# Side-chain edits to a minibinder against a bacterial PPM-type phosphatase domain

A protein surface that mixes nonpolar patches with charged groups and glycine-rich loops poses a double problem: a binder must cover the greasy side chains without stranding their polar neighbours away from water. The site considered here, on a bacterial PPM-type phosphatase domain-containing protein, is of this kind, formed mostly by a short helix and several loops.

Target sequence: MGVTPALYTQVDLLQPVEMAFLRGSAVLYTHRAPGKLSVNEDSAAAIALAEDSGVLMVADGLGGPPSGEQASRLAVEIITRSVLDASPEQVTIREAILAGIESANQAICSLGSGAATTLALIEFQGNSIRSYHVGDSMILVTGQRGRIKFQSIPHSPVGYAVEAGLLDEDEAVHHEDRNLVSNVLGSTEMRIDMGPMLELAPRDTVVIASDGLNDNMYAEEIVDSVRAGTLLHAVTELASRCTRRMEALVEGQPSHPDDLSIIAYRTSPKRSRSQVG

Starting 73-residue minibinder: DFAEALRELRRNAGNAREGRYPMAHLLDRYFRERVRQYKREPRGMNEEDRARLKREVLRELFSAAGLFKAVAR

The two are predicted to dock like this:
Amino acid sequence: MGVTPALYTQVDLLQPVEMAFLRGSAVLYTHRAPGKLSVNEDSAAAIALAEDSGVLMVADGLGGPPSGEQASRLAVEIITRSVLDASPEQVTIREAILAGIESANQAICSLGSGAATTLALIEFQGNSIRSYHVGDSMILVTGQRGRIKFQSIPHSPVGYAVEAGLLDEDEAVHHEDRNLVSNVLGSTEMRIDMGPMLELAPRDTVVIASDGLNDNMYAEEIVDSVRAGTLLHAVTELASRCTRRMEALVEGQPSHPDDLSIIAYRTSPKRSRSQVG
Amino acid sequence: DFAEALRELRRNAGNAREGRYPMAHLLDRYFRERVRQYKREPRGMNEEDRARLKREVLRELFSAAGLFKAVAR
């Protein structure tokens, strides 16, 4: 029996929320940009399923209100329904995720408003994960010592340019076109970028975030913030520091106010012998 | 084929009633293909020629980004 799905759409959290999730814990934060009068256009979800399977996802709504928050909400709602309705005997979780993303894209296209959203999604099966992304929301997996085990390539002009060695990270974060996204749900020929199955080691940390995080924090800073210590403290400090950067321009640091969503996950240590008795 | 993506973006400059995102795949295809082509360039190029190539590729890529921005005028 799974846990009731946790959906966060059009909400602002004052503090990150920690939850038991599958074989570990997840910490989720989402909040609109500082000073923004309209609603948070990010949406996020945590879905636990049977047999230690589940989904964590973030969708970053694009196109401004009301289009952006409608698109991100549709994405998380439709994908959640697809994975919850899947019969394990007939549909794998991978098939349900892919079908859900395709259905979400069709629904967003049908809005006819130019609405779009990114998606960053992690499928869990036991200690293994698989990533799915569309757009420039971030997926990153790091070990306790800071080794990056996986990092999504953003679907954006600057993301492709950095991956190719045409720009470095600092040039990208200050680029005038840094906010353009080239692959989105809501596009006629949307493309799903599906990663390999990755087995998590104990104390590996999985991070999913909207671009409010990596527009204001370098990858090295994100890794150093989340790789060790309690996950709740790590996400609280990361979100606080990111928000402070959004609120004030300091020379040598990026400052790009944006909605901010972060989900971090870490497995729990194996149970001790006392659990047997 | 990525030249066709540019032609389609030009054809739609200022004309897309539903904004730019329904056409995002054209920009995505262009960037992915041009970056792939850049990575395949000959390795024997001297530093000055490689720096010039890098500048040309960046100009091409971000000219296409400009067309994409213009779709929703």

All structures and outcomes here are computed, and none rests on a binding measurement. The binder meets the target through its second and third helices. Each mutant is made from the running best, initially the starting design, and compared with it.

## 1. K39E/F62S/F68S

Binder Lys39, on helix 2, forms a salt bridge with target Glu163 and touches Ala164. On helix 3, Phe62 lies against target Pro157, Val158, His175 and Asp177, while Phe68 grazes Val181. The modelled interface deteriorates sharply, and no reliable binding arrangement emerges. Repulsion from Glu163 and the loss of two aromatic rings may both contribute.

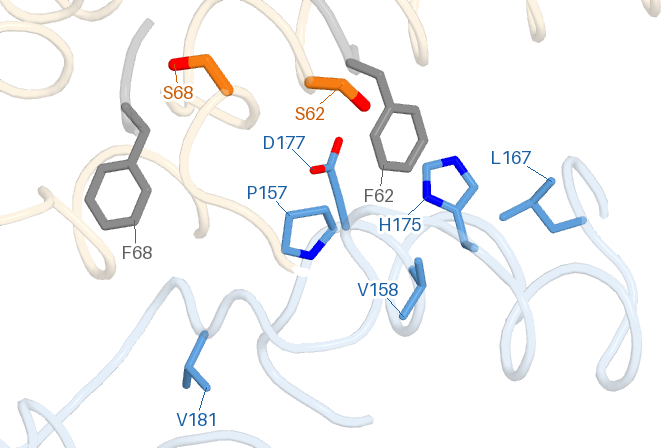
F62S and F68S, with the mutant laid onto the earlier pose, showing old side chains in gray, new ones in orange and target residues, including Pro157, His175 and Val181, in blue. In every panel, a dashed line is a polar contact in that particular model; the description keeps to bonds found in a majority of the models.

## 2. F31Y

Binder Phe31, on helix 2, rests on Pro157 and Tyr160 of the target helix. With tyrosine here, the design is much less likely to bind, by the model. The ring keeps both partners and adds target Ser182, while binder Leu27 loses Pro157. The extra hydroxyl may be hard to accommodate, although the contacts do not explain so large a penalty.

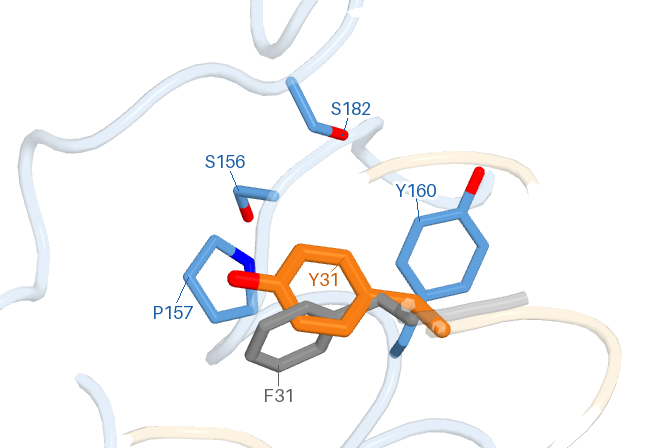
F31Y beside target Ser156, Pro157, Tyr160 and Ser182.

## 3. L27H/K39R/F62L

Binder Leu27 touches target Pro157 and Ser182, Lys39 pairs with Glu163, and Phe62 covers the patch around Val158 and His175. A large deterioration of the modelled interface follows, leaving the binder without a dependable placement. Arginine preserves the positive charge, so the more polar residue at 27 and the smaller one at 62 seem the likelier causes.

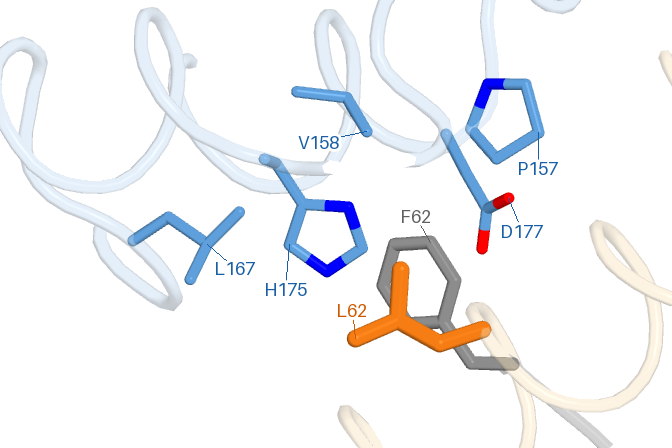
F62L among target Pro157, Val158, Leu167, His175 and Asp177.

## 4. Y21K/D28Y/F62W

Binder Tyr21 contacts the target's Leu62, Ala116 and Val184. Binder Asp28 hydrogen-bonds to target Tyr160 and Ser182 and forms a salt bridge with Arg191, while the binder's Phe62 sits by Val158 and His175. The model makes this mutant far less likely to bind and finds no convincing complex. A charge on a nonpolar patch, a missing carboxylate and a bulkier ring could each be responsible.

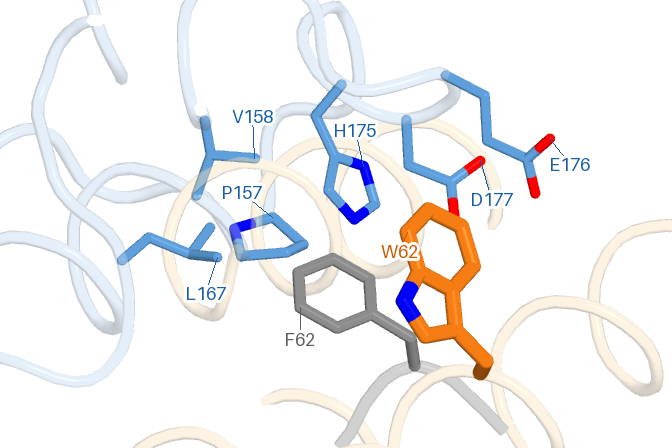
F62W laid onto the earlier pose, near target Pro157, Val158, Leu167, His175 and Asp177.

## 5. Y21F/A24M/Y38F

Along binder helix 2, Tyr21 meets target Leu62, Ala116 and Val184, Ala24 meets Ser182, and Tyr38 meets Leu166. The modelled interface deteriorates greatly. Phe21 now touches target Gly114, Ala116, Val184 and Ser187, Met24 spans Val181, Ser182 and Val184, and Phe38 retains Leu166. Binder Leu27 loses both its partners. These contacts offer no clear explanation, and no single edit can be blamed.

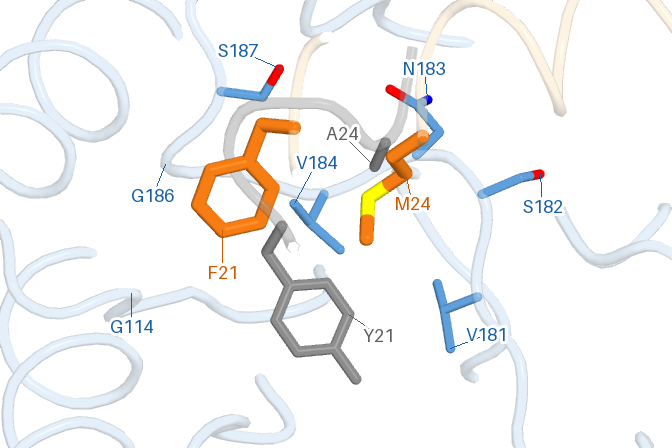
Y21F and A24M with target Gly114, Val181, Ser182, Val184 and Ser187.

## 6. Y21N/D28P/K69Q

Binder Tyr21 covers the patch around target Val184, Asp28 bonds to Tyr160, Ser182 and Arg191, and Lys69 pairs with Asp177 while touching Leu180. By the model, the mutant is less likely to bind. It docks differently, with Asn21 against target His155, Arg191 and Asp193, Pro28 against Tyr160, Glu163 and Ala164, and Gln69 hydrogen-bonded to Ser187. Removing two salt bridges and putting proline within a helix plausibly undermines the original arrangement.

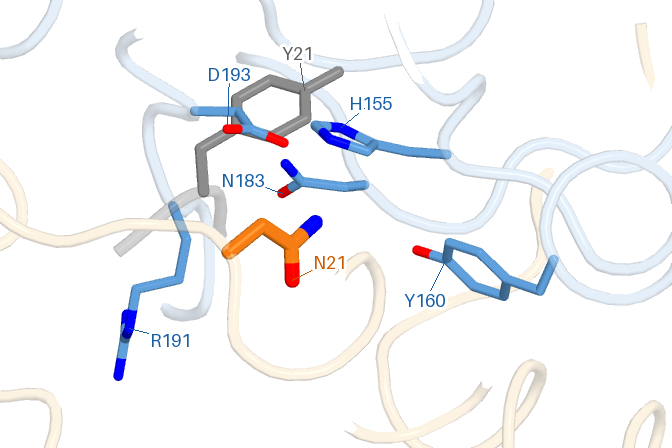
Y21N, with the old binder laid onto the new pose, near target His155, Arg191 and Asp193.

## 7. D28Y

The carboxylate of binder Asp28 links target Tyr160, Ser182 and Arg191. On its replacement alone, the modelled interface deteriorates severely, and no trustworthy docking remains. Tyrosine is neutral and much larger, so it cannot keep the salt bridge and probably fits poorly between the two target hydroxyls.

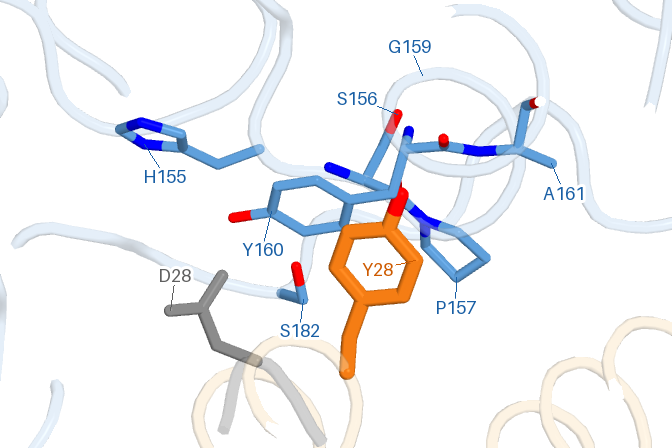
D28Y laid onto the earlier pose, with target His155, Pro157, Tyr160 and Ser182.

## 8. R32Y

Binder Arg32 lies against target Tyr160 and Arg191, close to the latter's like charge. Tyrosine makes binding much less likely in the model, and the binder's position becomes uncertain. Any relief of repulsion is apparently outweighed, perhaps because a flexible arginine fits where a rigid ring does not.

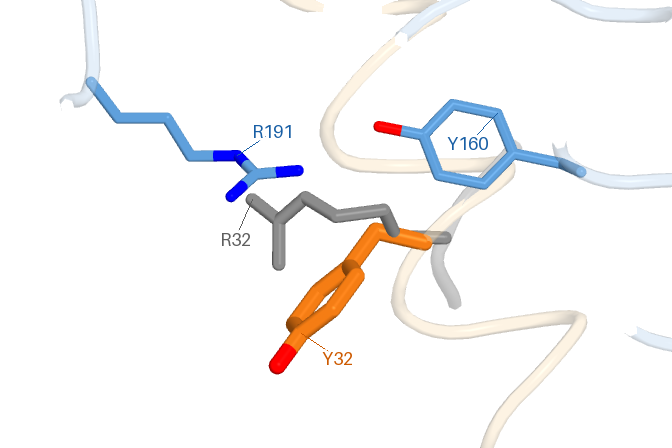
R32Y next to target Tyr160 and Arg191.

## 9. L61W

Binder Leu61, on helix 3, only brushes target Leu166. The modelled interface deteriorates markedly with this edit. Trp61 hydrogen-bonds to the backbone of target Pro157 and contacts Tyr160, Ala161 and Leu166, but binder Tyr21, Leu27 and Lys39 lose target Leu62, Pro157 and Ala164, respectively. The indole may gain its local contacts by disturbing how helix 2 sits.

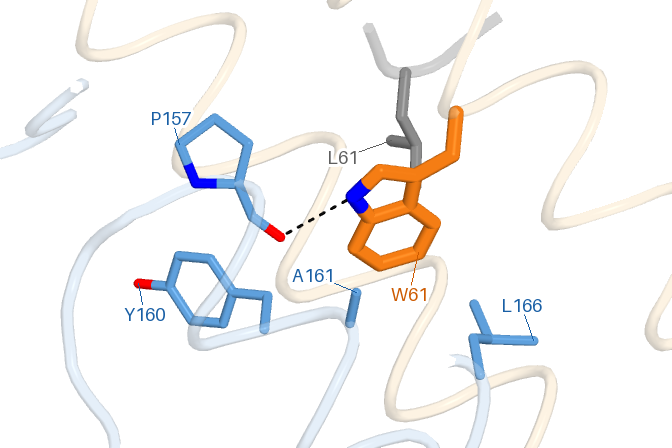
L61W with target Pro157, Tyr160, Ala161 and Leu166.

## 10. L27R/F31H/L61M

Binder Leu27 touches target Pro157 and Ser182, Phe31 touches Pro157 and Tyr160, and Leu61 just reaches Leu166. Binding becomes far less likely, by the model, which yields no well-defined complex. Placing two polar side chains beside the nonpolar ring of Pro157 is a possible cause, though the edits cannot be separated.

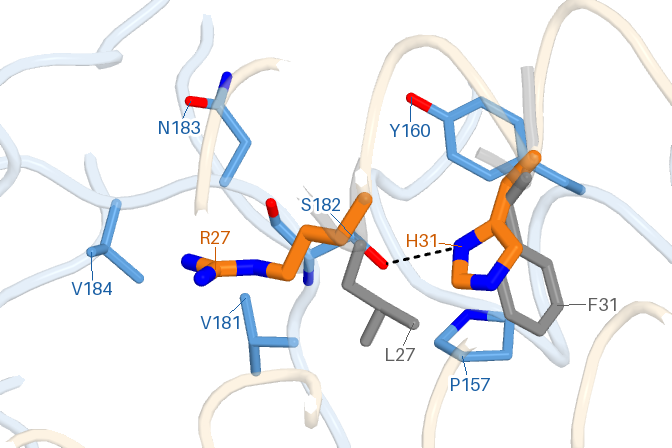
F31H and L27R near target Pro157, Tyr160, Val181 and Ser182.

## 11. P22I

Binder Pro22 skims the target loop at Gly186, Ser187 and Thr188. Here the modelled interface deteriorates steeply. Ile22 makes no lasting contact, binder Tyr21 loses target Leu62, and Leu27 loses Ser182. The effect may be indirect, with the bulky, β-branched residue altering the local shape of helix 2.

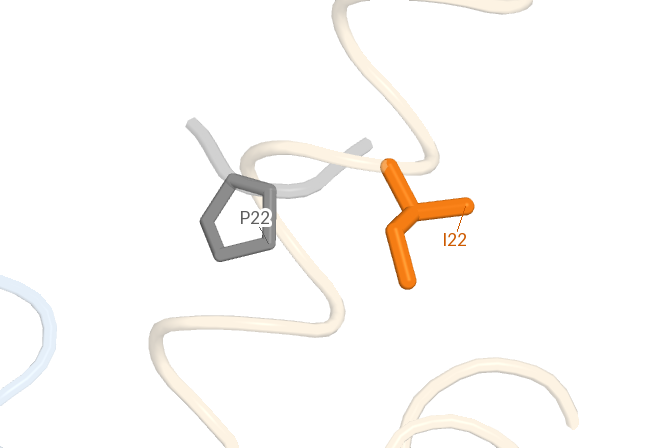
P22I, with the old binder laid onto the new pose and no target residue near enough to draw.

## 12. R17H

Binder Arg17, on helix 2, has no persistent partner on the target. The modelled interface improves, and R17H is carried forward in the running best. His17 also lacks a steady contact, and binder Leu27 loses target Pro157, so the contacts do not account for the gain.

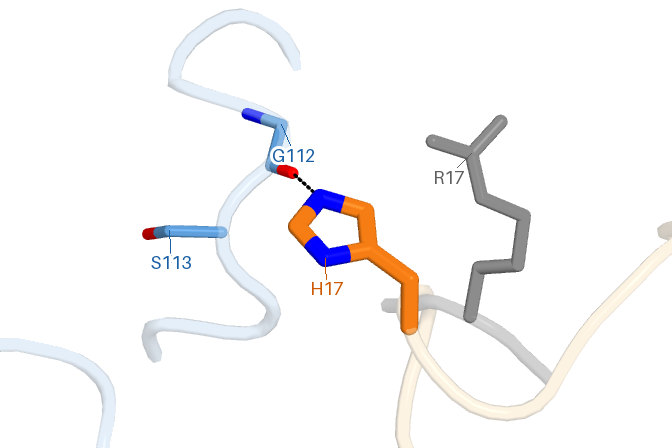
R17H near target Gly112 and Ser113.

## 13. Y21F/P22A/A24M

In the running best, binder Tyr21 touches target Ala116 and Val184, Pro22 grazes Ser187, and Ala24 rests on Ser182. This mutant is more likely to bind, by the model, and becomes the running best. Phe21 adds target Gly114 and Ser187, Met24 adds Val181 and Val184, and Ala22 has no stable partner. Binder His17 now touches target Ser113 and Gly114 and hydrogen-bonds to the Ser113 backbone.

Fuller coverage of these loops may explain the gain. However, Phe21 and Met24 make the same contacts in mutant 5, so their value appears to depend on context: His17, Ala22, the retained Tyr38 or some combination.

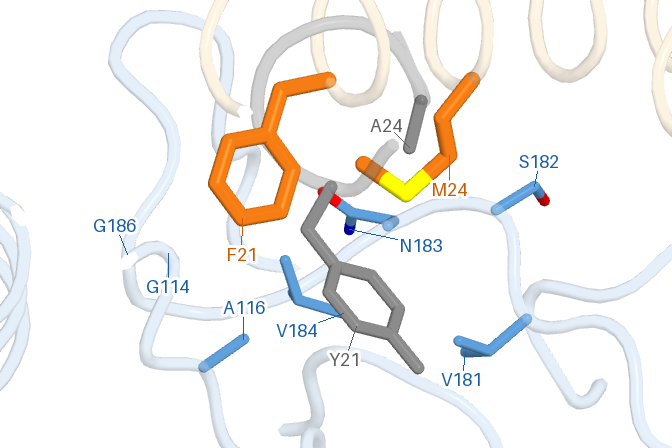
Y21F and A24M against target Gly114, Ala116, Val181, Ser182 and Val184.

## 14. R10K/F31A/V35A

Binder Arg10, on helix 1, makes no regular target contact, whereas Phe31 touches target Pro157 and Tyr160, and Val35 touches Tyr160 and Ala164. The modelled interface is about as good as before, and the edits are not kept. Ala31 retains Pro157 and Ala35 retains Tyr160. Binder Leu27 and Lys39 gain packing against target Pro157 and Glu163, while Met24 and Lys69 lose Val181 and Leu180. Neighbouring side chains may compensate for the lost bulk.

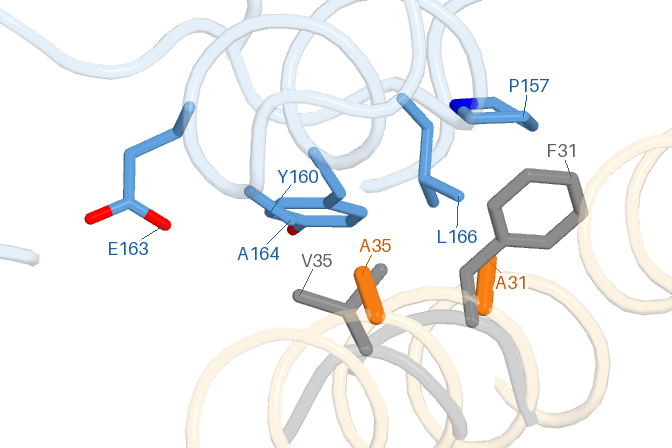
V35A and F31A with target Pro157, Tyr160, Glu163, Ala164 and Leu166.

## 15. L26A/F31A/V35A

Binder Leu26 has no consistent target partner, while Phe31 and Val35 together cover target Pro157, Tyr160 and Ala164. The predicted likelihood of binding is essentially unchanged, and the running best stands. Again Ala31 keeps Pro157, Ala35 keeps Tyr160, and binder Leu27 and Lys39 settle against Pro157 and Glu163. Large side chains seem dispensable at these three positions in this background.

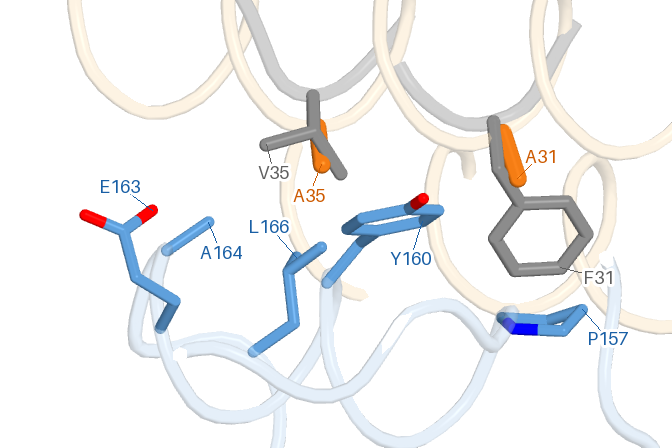
V35A and F31A facing target Pro157, Tyr160, Glu163, Ala164 and Leu166.

## 16. F62L

Binder Phe62 contacts target Pro157, Val158, Ala161, Leu167, His175 and Asp177 in the running best. With leucine, the modelled interface deteriorates. Only the His175 contact survives, which suggests that hydrophobicity alone is insufficient and that the ring's reach and flat face are needed to span this patch.

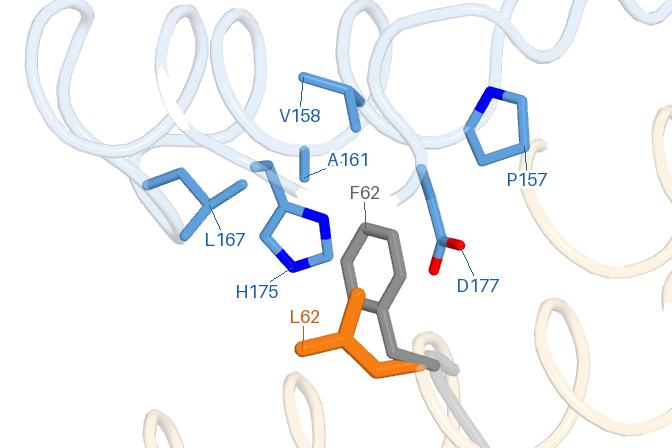
F62L amid target Pro157, Val158, Ala161, Leu167, His175 and Asp177.

## 17. F31A

Binder Phe31 lies on target Pro157 and Tyr160. The mutant is about as likely to bind as the running best, by the model, and does not replace it. Ala31 keeps Tyr160, binder Leu27 picks up Pro157, and Lys69 loses target Leu180. Together with F31Y, this suggests that the position tolerates lost volume better than an added hydroxyl, although the backgrounds differ.

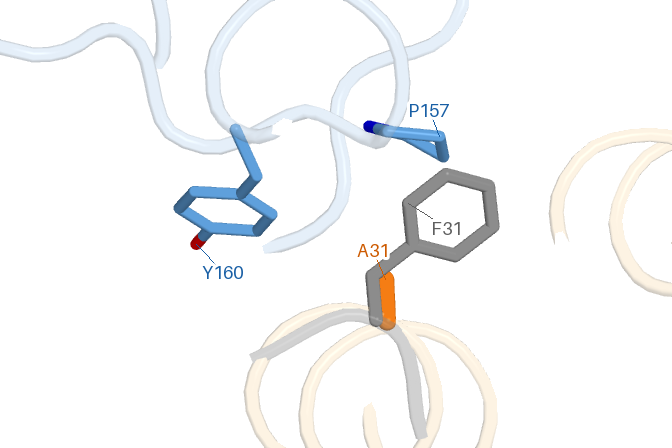
F31A beside target Pro157 and Tyr160.

## The final design and what the target favors

The best design overall is mutant 13, which carries R17H/Y21F/P22A/A24M. By the model, it is far more likely to bind than the starting design, and its interface is predicted with confidence.

Final sequence: DFAEALRELRRNAGNAHEGRFAMMHLLDRYFRERVRQYKREPRGMNEEDRARLKREVLRELFSAAGLFKAVAR

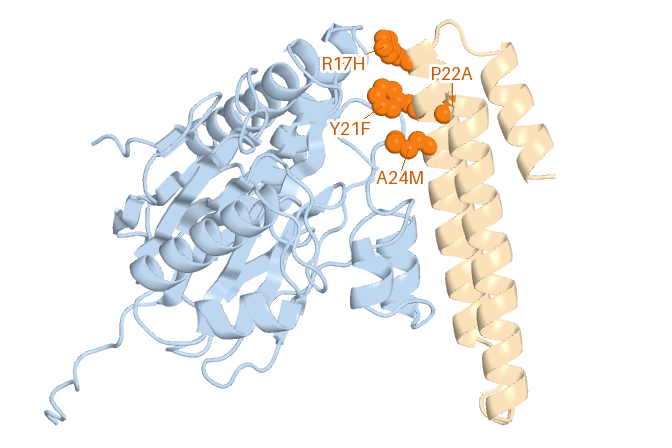
The whole final complex, with the target pale blue, the binder pale orange and side chains that differ from the start as orange spheres.

The predictions favor a short acidic side chain at binder position 28, linking target Tyr160, Ser182 and Arg191, with arginine retained at 32. They also favor phenylalanine at 62, spanning the patch between target Pro157 and His175. Near the target loops bearing Ser113 and Val184, they favor histidine at 17 and, as a set, phenylalanine at 21, alanine at 22 and methionine at 24.

The favored design also keeps salt bridges from binder Lys39 and Lys69 to target Glu163 and Asp177, and surrounds target Leu166 with binder Tyr38, Lys54, Val57 and Leu58, although none of these is tested alone. Binder positions 31 and 35 accept alanine in the final background. The predictions disfavor tyrosine at 28, 31 or 32, isoleucine at 22, leucine at 62 and tryptophan at 61, even where the new side chain touches more of the target.